Target: DRBM domain-containing protein, from Eubacteriales

Target sequence: MEARKAACKLAYEYIEKNHLYLTISDEIEEPSKEMAINQLEMLARRGYFAIPEYKYLKRHNENGNPVWEVHCYINEAPCSFYKIASSKKEAKKAVAYKMLQYVLENWN

Starting nanobody, the binder (each chain is numbered sequentially from 1): QVQLVESGGGLVQVGGSLRLSCVVSGSVKNILLMGWYRQAPGKRREMVADIGSDGSTDYAGSVKGRFTISRDNAKKTSYLQMNNVKPEDTGVYYCRLVSREEYWGQGTQVTVSS

Here is the predicted structure of the unmutated complex.
Amino acid sequence: MEARKAACKLAYEYIEKNHLYLTISDEIEEPSKEMAINQLEMLARRGYFAIPEYKYLKRHNENGNPVWEVHCYINEAPCSFYKIASSKKEAKKAVAYKMLQYVLENWN
Amino acid sequence: QVQLVESGGGLVQVGGSLRLSCVVSGSVKNILLMGWYRQAPGKRREMVADIGSDGSTDYAGSVKGRFTISRDNAKKTSYLQMNNVKPEDTGVYYCRLVSREEYWGQGTQVTVSS
């Protein structure tokens, strides 16, 4: 009786602890543009989806100045996103953040 | 082998309308973006319109309100509806597709005459 009660308590505590990590939104305390690239990668490493992929394309804006068009896609996602910025890093952060918002809303 | 085939170009009168089509032939996975660019002689190829996989659109300022991009995912086709065309719309129009690779069509001539 007492040994079975102790085992049930430990199993319950294990389930409760793991329940805190059952949804994708529980993995990310504070989604942010600055951390979005790393946050997406972390979610992929935890098995929610494949490693996000980025495609970098150079364009010119209406004034002839160079800008970066950066796409983010995830194999399991039904859509992808792109952002345009004057630097590759800023465009990558922006599009990673857009994708992060999408997966947090749609990945259960 | 992926190919983009434009159609619908030609001569159109100022104020008229023209519809360009771009059909993707061959096997392509994960189409991220479809778009239209144009180039007049002596000028850089410029963006006209883009449509993302989420249906979001973007337009050059010079065509906003006059041109509409759309896509038919089942047919792997994009369309550029050009209304109220102006002489400055004259040029070669290129279909663009972004997947894991970037693809361009051969271009179709649009000439706006008075």
């Amino acid at each position: 009786m007492e040994a079975r009660k102790a085992a049930c308590k430990l199993a319950y505590e294990y389930i409760e602890k793991n329940h805190l990590y059952l949804t994708i939104s529980d993995e990310i305390e504070e989604p942010s543009k600055e951390m979005a690239i790393n946050q997406l990668e972390m979610l992929a490493r935890r098995g929610y989806f494949a490693i996000p992929e980025y495609k970098y394309l150079k364009r010119h804006n209406e004034n002839g100045n160079p800008v970066w068009e950066v796409h983010c896609y995830i194999n399991e996602a039904p859509c992808s996103f792109y952002k345009i910025a004057s630097s590759k890093k800023e465009a990558k952060k922006a599009v990673a953040y857009k994708m992060l918002q999408y997966v947090l809303e749609n990945w259960n | 082998q992926v190919q983009l085939v434009e159609s619908g170009g030609g001569l159109v009168q100022v104020g008229g309308s023209l519809r360009l089509s771009c059909v993707v032939s061959g096997s392509v996975k994960n189409i991220l973006l479809m778009g239209w660019y144009r180039q007049a002689p002596g000028k850089r190829r410029e963006m006209v319109a883009d449509i993302g996989s989420d249906g979001s659109t973007d337009y050059a300022g010079s065509v906003k309100g006059r041109f509409t991009i759309s896509r038919d995912n089942a047919k792997k086709t994009s369309y550029l509806q050009m209304n109220n065309v102006k002489p400055e719309d004259t040029g070669v129009y290129y279909c663009r597709l972004v997947s894991r690779e970037e693809y361009w069509g051969q271009g179709t001539q649009v000439t706006v005459s008075s």

The structures described here, and every statement about how a mutation affects binding, come from a computer model's predictions; none has been measured in a laboratory.

## Round 1: S53Y

Q: How would you describe the impact of S53Y on predicted binding?

A: Negative, most likely. The variant ranks worse than the starting design, which is the first incumbent (the best design so far) and stays in place. Binder residue S53 sits in CDR2, where it packs against target C79 and hydrogen-bonds to target S80, both to its side chain and to its backbone. With tyrosine there, the model no longer settles on a trustworthy placement, so there are no new contacts to read. A plausible reason is size: a large aromatic ring replaces a small polar side chain in a spot that serine fills neatly.

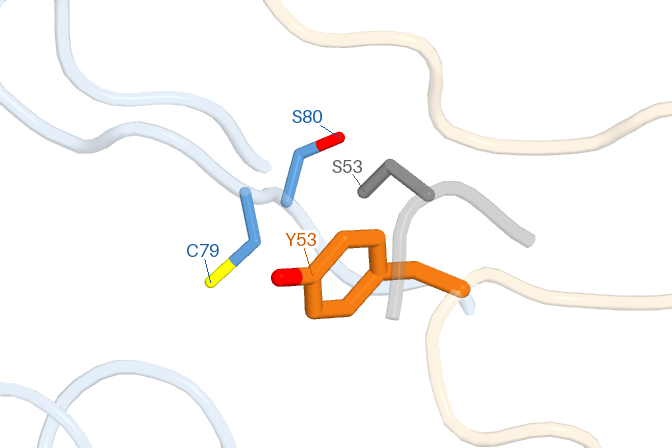
S53Y in close-up, with the old side chain in gray, the new one in orange and target residues C79 and S80 in blue. Here and below, any dashes link polar atoms that lie close in one sampled model; some don't hold up in repeat predictions, and the text doesn't count them.

## Round 2: E102Y

Q: I'd welcome your opinion on whether E102Y pushes the predicted affinity of the binder up or down.

A: Down, by the model's reckoning. The variant ranks worse, and the incumbent is unchanged. Binder residue E102, in CDR3, packs against target L57, a greasy residue on a strand. After the mutation the model offers no reliable position for Y102. Tyrosine trades a negative charge for a bulky ring, and the likeliest inference is that this corner has no room for the ring or misses the acid.

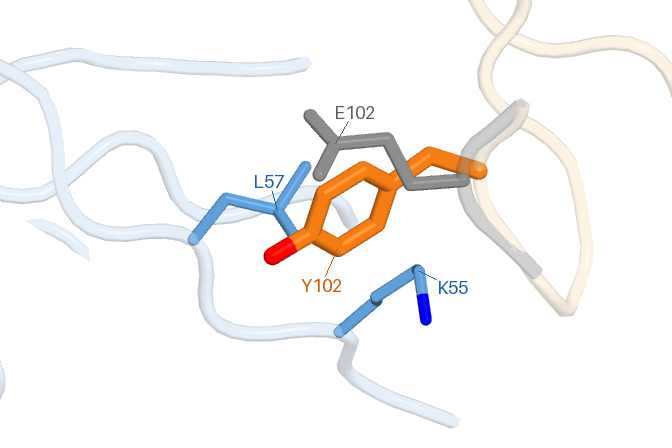
E102Y laid onto the earlier design's pose, with target residues K55 and L57 drawn.

## Round 3: V98Y/S99Q

Q: If we swap in the V98Y/S99Q variant, does the model expect the binder to hold onto the target any differently?

A: Yes, it is predicted to lose hold. The pair ranks worse, so the incumbent remains. Both mutations fall in CDR3. Binder V98 packs against target K55, L57 and H71, while its neighbor S99 only grazes K55. Neither new residue is placed with confidence. V98 is a compact greasy side chain with several partners, so enlarging it may cost more than it gains, but the two mutations arrive together and this round cannot say which one does the harm.

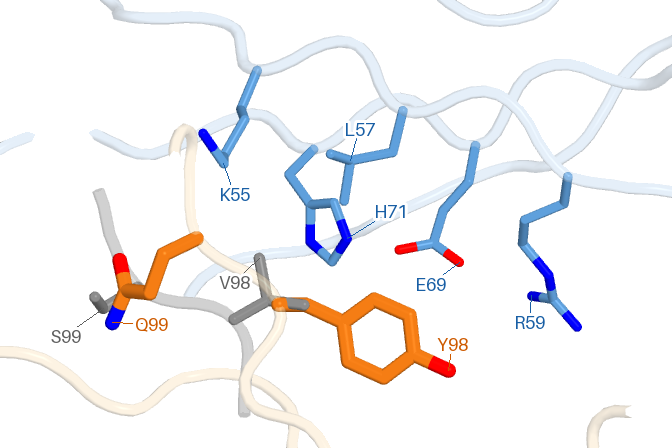
V98Y and S99Q laid onto the earlier design's pose, with target residues K55, L57, R59, E69 and H71 drawn.

## Round 4: K29S/S53G

Q: How would you describe the impact of K29S/S53G on predicted binding?

A: Positive, most likely. The double variant ranks better and becomes the new incumbent. Binder residue 29, in CDR1, has no steady contact with the target either as lysine or as serine. At position 53 in CDR2, the change seems to give something away: the serine's packing on target C79 and its hydrogen bonds to target S80 shrink to a light brush against the same two residues. The listed contacts therefore don't explain the gain. Nor can it be credited to one mutation, since the two are not tested apart.

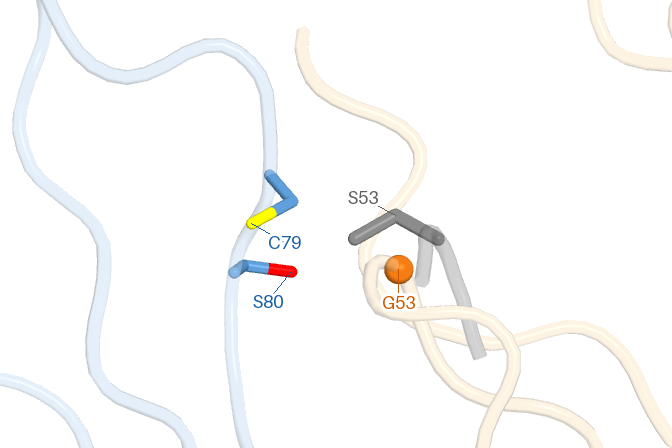
S53G in close-up, with target residues C79 and S80 drawn.

## Round 5: Y59S

Q: I'd welcome your opinion on whether Y59S pushes the predicted affinity of the binder up or down.

A: Down, according to the prediction. The variant ranks worse and is not carried forward. Binder residue Y59, at the CDR2 end of the interface, has only a faint contact with target E62, a loop residue. Once it becomes serine, the model loses confidence in where it lies. So slight a contact hardly accounts for the loss. The tyrosine's large ring may matter more for supporting the binder's own surface than for touching the target, though that is an inference.

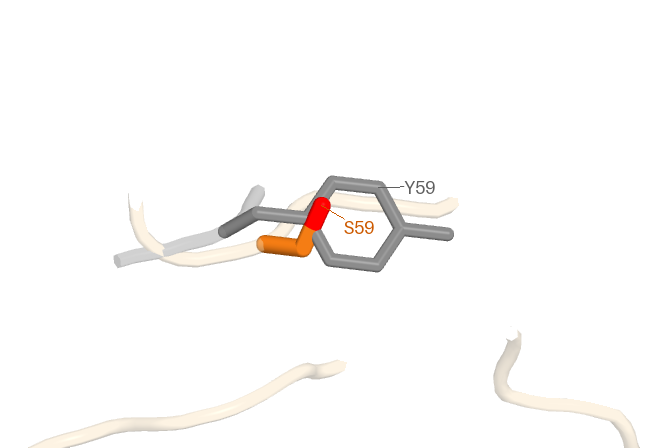
Y59S in close-up, with no target residue near enough to be drawn.

## Round 6: S99R

Q: If we swap in the S99R variant, does the model expect the binder to hold onto the target any differently?

A: Yes, it is predicted to lose hold, and by a wide margin. The incumbent stays. Binder S99 is a small CDR3 residue whose only neighbor of note on the target is K55, which it scarcely meets. The model finds no dependable placement for R99. Charge offers a simple inference: arginine is positive, and so is target K55, so the mutation brings a long side chain and a like charge to the same place.

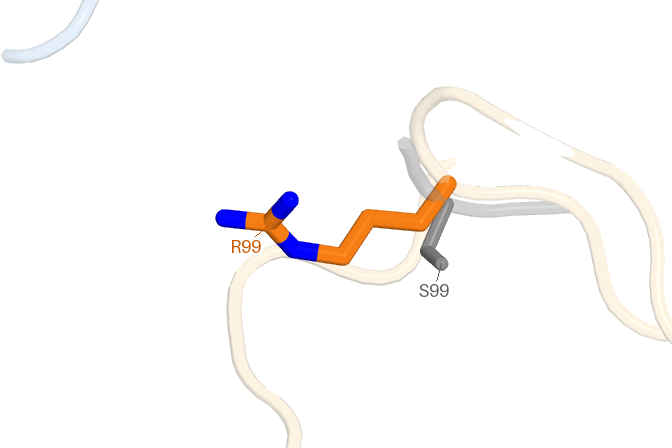
S99R laid onto the earlier design's pose, with no target residue near enough to be drawn.

## Round 7: D58L/R96H

Q: How would you describe the impact of D58L/R96H on predicted binding?

A: Negative, most likely, and strongly so. The pair ranks far below the incumbent, which is kept. Binder D58, in CDR2, lightly touches target R59, Y82 and I84. Binder R96, in CDR3, forms a salt bridge with target E69, although it also lies close to target R59, which carries the same charge. Neither replacement is placed reliably. The pair removes an acid near a target arginine and swaps a firmly charged arginine for a histidine that is often neutral, so weakened charge pairing is a fair inference. How the damage divides between the two is unknown.

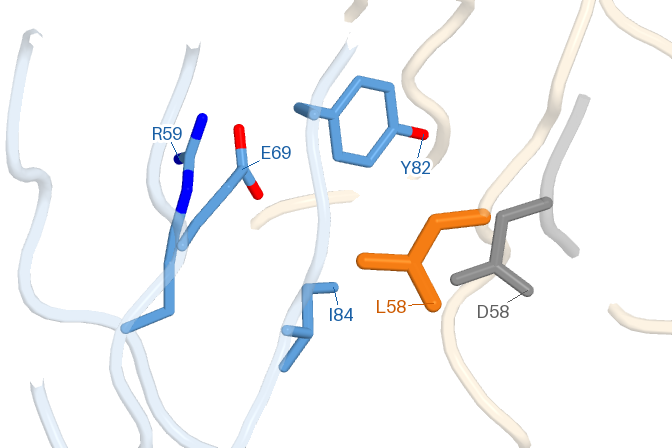
D58L in close-up, with target residues R59, E69, Y82 and I84 drawn.

## Round 8: S99Q

Q: I'd welcome your opinion on whether S99Q pushes the predicted affinity of the binder up or down.

A: Down, the model suggests. The variant ranks worse, and the incumbent holds its place. This is one half of the round 3 pair, now tested alone on a later design. The binder's S99 still does no more than skim target K55, and Q99 has no confident position. Glutamine is uncharged, so charge cannot be the whole story at this site; its extra length is the more likely problem. The result also makes it plausible that S99Q contributed to the loss in round 3, without clearing V98Y.

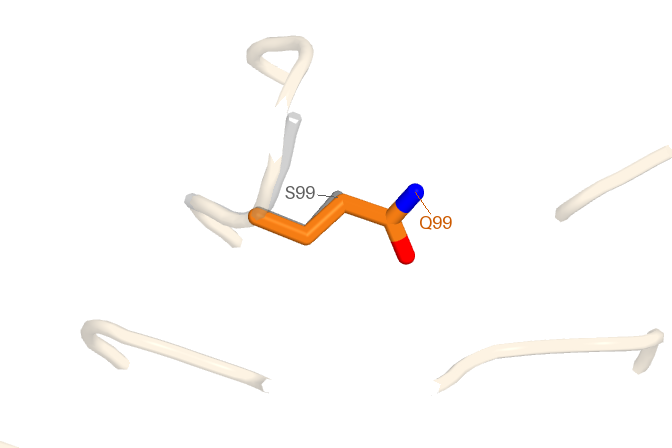
S99Q laid onto the earlier design's pose, with no target residue near enough to be drawn.

## Round 9: T57L

Q: If we swap in the T57L variant, does the model expect the binder to hold onto the target any differently?

A: Yes, it is predicted to hold on better. The variant outranks the incumbent and replaces it. Binder residue 57 lies in CDR2 but makes no lasting contact with the target, either as threonine or as leucine. The interface contacts give no reason for the improvement. Any benefit would have to be indirect, perhaps through the way the greasier leucine sits within the nanobody itself, and that remains a guess.

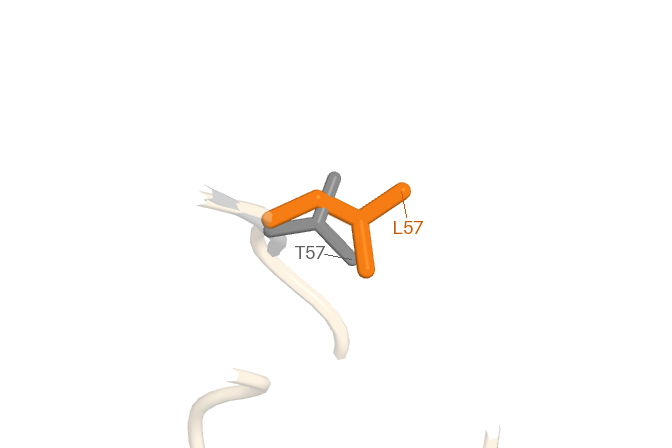
T57L in close-up, with no target residue near enough to be drawn.

## Round 10: I31L/L33N

Q: How would you describe the impact of I31L/L33N on predicted binding?

A: Negative, most likely, with a large drop. The incumbent survives. Both residues belong to the binder's CDR1. I31 has no steady contact with the target, whereas L33 packs against target H71 and Y82. Neither new side chain is confidently placed. L33N puts a polar group where a greasy one had been covering two ring-bearing target residues, which makes it the more natural suspect; I31L merely exchanges one greasy residue for another. Still, the two were not separated.

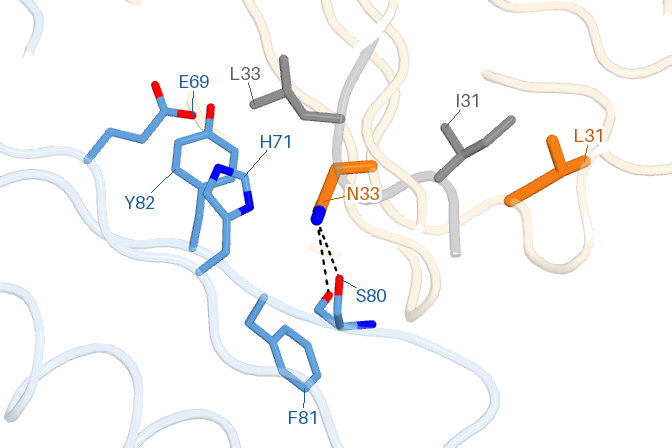
I31L and L33N in close-up, with target residues E69, H71, S80, F81 and Y82 drawn.

## Round 11: R100K

Q: I'd welcome your opinion on whether R100K pushes the predicted affinity of the binder up or down.

A: Neither direction, it seems. The variant ranks about level with the incumbent, which therefore stays. Binder residue 100, in CDR3, makes a hydrogen bond from its backbone to target K55, and that bond is present with either side chain. The likely reason for the tie is that lysine keeps arginine's positive charge, while the backbone contact does not rely on the side chain.

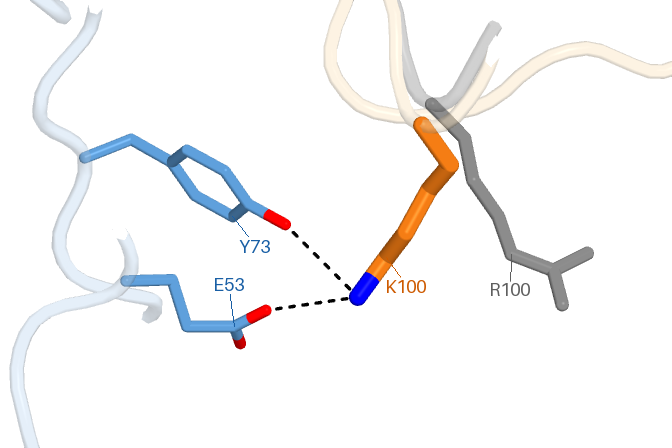
R100K in close-up, with target residues E53 and Y73 drawn.

## Round 12: Y59A/E102F

Q: If we swap in the Y59A/E102F variant, does the model expect the binder to hold onto the target any differently?

A: Yes, it is predicted to lose hold, and heavily. The incumbent is retained. Binder Y59 in CDR2 has its faint contact with target E62, and binder E102 in CDR3 packs against target L57; both replacements lack a trustworthy position. Each site has already fared worse with another substitution, Y59S and E102Y, so both changes may contribute here. Phenylalanine, like tyrosine, exchanges the acid at 102 for a ring, but this round cannot isolate its effect.

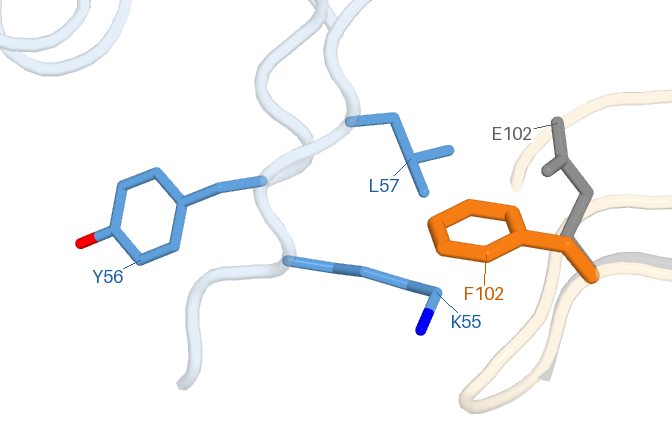
E102F laid onto the earlier design's pose, with target residues K55, Y56 and L57 drawn.

## Round 13: D54T

Q: How would you describe the impact of D54T on predicted binding?

A: Negative, most likely, and by a large amount. The incumbent is not displaced. Binder D54, in CDR2, shares a backbone-to-backbone hydrogen bond with target S80 and packs against target F81. With threonine, the model gives no reliable arrangement. A backbone bond does not in itself demand an aspartate, so the contacts only partly explain the loss; the change in charge and shape may disturb this stretch of the loop.

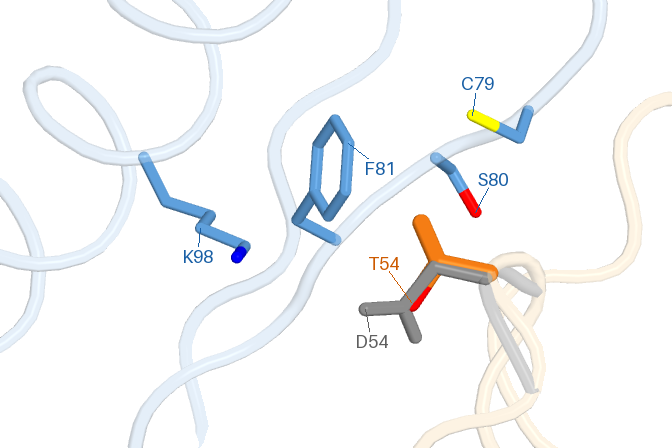
D54T laid onto the earlier design's pose, with target residues C79, S80, F81 and K98 drawn.

## Round 14: G53S/S56T

Q: I'd welcome your opinion on whether G53S/S56T pushes the predicted affinity of the binder up or down.

A: Down, on the model's evidence. The pair ranks worse, and the incumbent continues. On paper the binder gains contacts in CDR2: S53 again packs on target C79 and hydrogen-bonds to target S80, and T56 packs on target Y82, which S56 had only brushed. Yet the backbone hydrogen bond between binder D54 and target S80 disappears. One inference is that the new contacts don't repay that loss, though the two mutations cannot be judged separately.

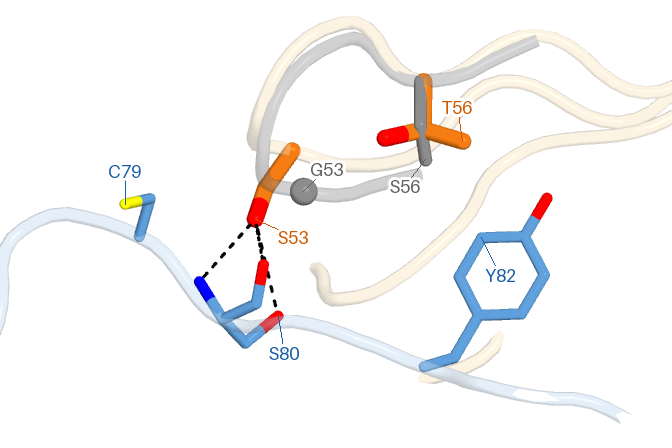
G53S and S56T in close-up, with target residues C79, S80 and Y82 drawn.

## Round 15: G53K

Q: If we swap in the G53K variant, does the model expect the binder to hold onto the target any differently?

A: Yes, it is predicted to lose hold by a wide margin. The incumbent is kept. Binder G53 rests lightly against target C79 and S80, and K53 cannot be placed with confidence. Lysine is long and charged where glycine has no side chain at all. Size is the likely obstacle, in keeping with the poor result for tyrosine at this position in round 1.

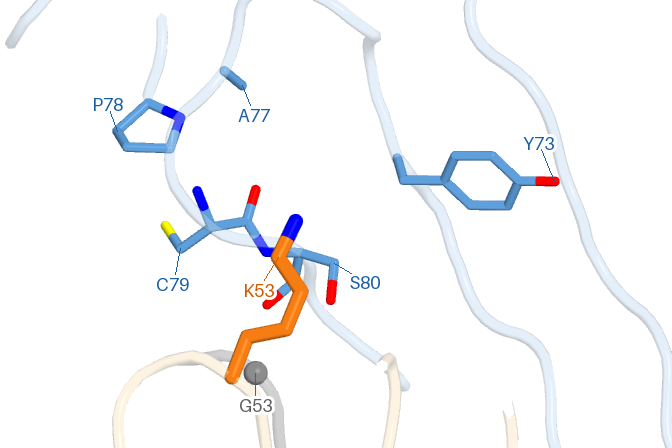
G53K laid onto the earlier design's pose, with target residues Y73, A77, P78, C79 and S80 drawn.

## Round 16: E102W

Q: How would you describe the impact of E102W on predicted binding?

A: Negative, most likely, and severely so. The incumbent stands. Binder E102 packs against target L57, and the tryptophan that replaces it gets no confident position. This is the third aromatic residue tried at 102 and, like tyrosine, it is tested alone. A greasy target neighbor might seem to invite a ring, but the predictions suggest that the slimmer, acidic glutamate suits this spot better.

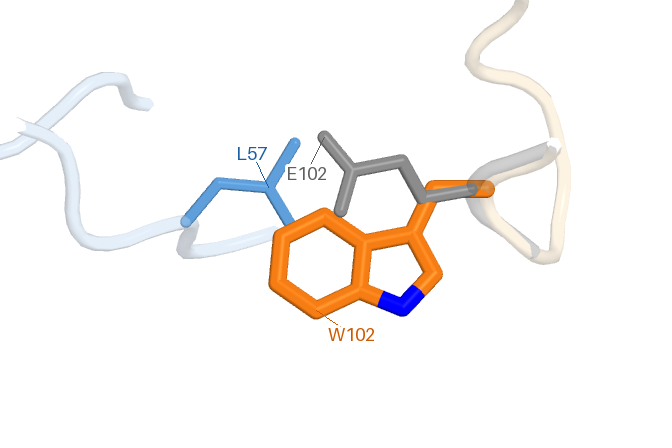
E102W laid onto the earlier design's pose, with target residue L57 drawn.

## Round 17: G53S/S99G

Q: I'd welcome your opinion on whether G53S/S99G pushes the predicted affinity of the binder up or down.

A: Down, as far as the model can tell. The pair ranks worse and the incumbent is unchanged. In CDR2, S53 regains its hydrogen bonds to target S80, but binder D54 again loses its backbone bond to that residue. In CDR3, G99 grazes target K55 just as S99 did, while neighboring V98 no longer packs on K55. The lost D54 bond recurs whenever serine returns to 53 in this later background, which hints at a trade-off, but S99G may share the blame.

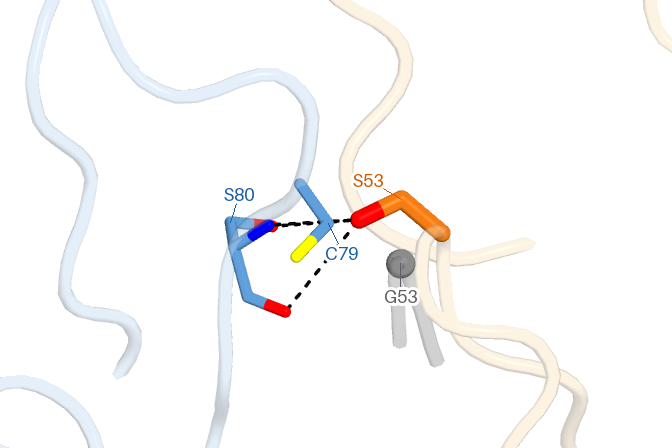
G53S in close-up, with target residues C79 and S80 drawn.

## Round 18: N30I

Q: If we swap in the N30I variant, does the model expect the binder to hold onto the target any differently?

A: Yes, it is predicted to hold on much better. The variant ranks far above the incumbent and takes its place. Binder N30, in CDR1, had no steady contact with the target; I30 packs against target Y73, an aromatic residue on a strand. Exchanging a polar side chain for a greasy one beside that ring is a sensible explanation. The gain comes even though binder V98 stops packing on target K55, so that contact appears dispensable here.

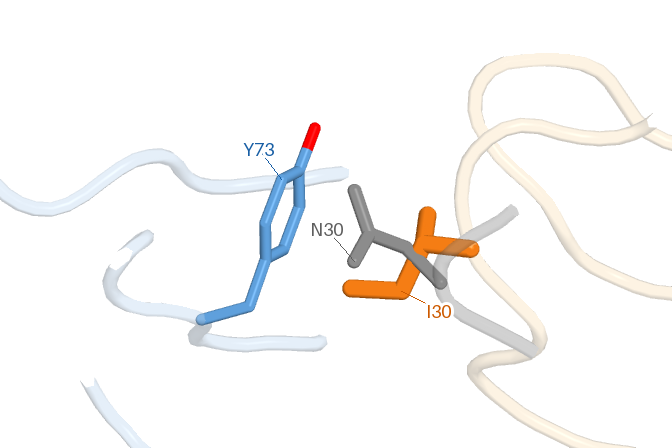
N30I in close-up, with target residue Y73 drawn.

The last incumbent is the overall best design. It carries K29S, N30I, S53G and T57L, and is predicted to rank far better than the starting nanobody.

Final sequence: QVQLVESGGGLVQVGGSLRLSCVVSGSVSIILLMGWYRQAPGKRREMVADIGGDGSLDYAGSVKGRFTISRDNAKKTSYLQMNNVKPEDTGVYYCRLVSREEYWGQGTQVTVSS

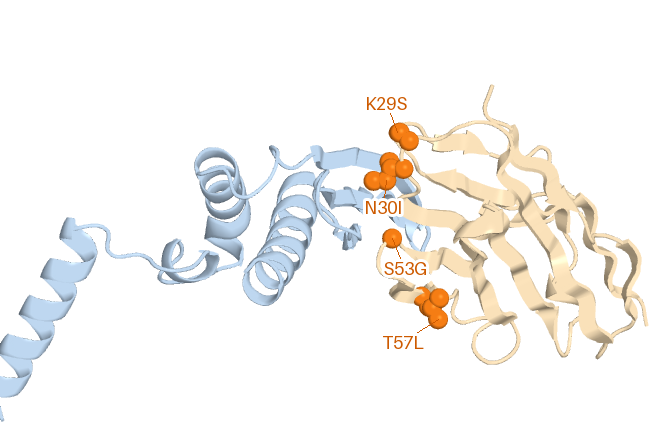
The whole final complex, with the target in pale blue, the binder in pale orange and the side chains that differ from the start shown as orange spheres.

## What this target wants from a binder

The predictions favor a greasy patch flanked by well-matched charges. In CDR1, binder positions 30, 32 and 33 call for greasy side chains to cover target H71, Y73 and Y82. The support is clearest at 30, where isoleucine was tested alone; at 33, the warning against asparagine comes from a paired change. In CDR3, V98 adds to this patch through target L57 and H71, and a compact greasy residue looks the safe choice, although tyrosine there was never tried by itself.

Around the patch, charges should oppose those of the target. Binder D50 pairs with target R59, R96 with E69, and R100 with E53. Lysine serves about as well as arginine at 100, while the case for keeping R96 and D58 rests on a single round that changed both.

In CDR2, keep position 53 small. Tyrosine and lysine both fare worse there, and glycine features in the better designs, though serine's disadvantage was seen only in combinations. Keep D54, which meets target S80 and F81, and keep Y59, even though its direct contact is slight. In CDR3, avoid lengthening S99, and leave E102 acidic rather than aromatic.

Two cautions remain. More contacts do not guarantee a better predicted result, as the serine at 53 shows. And T57L helps in the model without touching the target, so some gains have no explanation in the interface.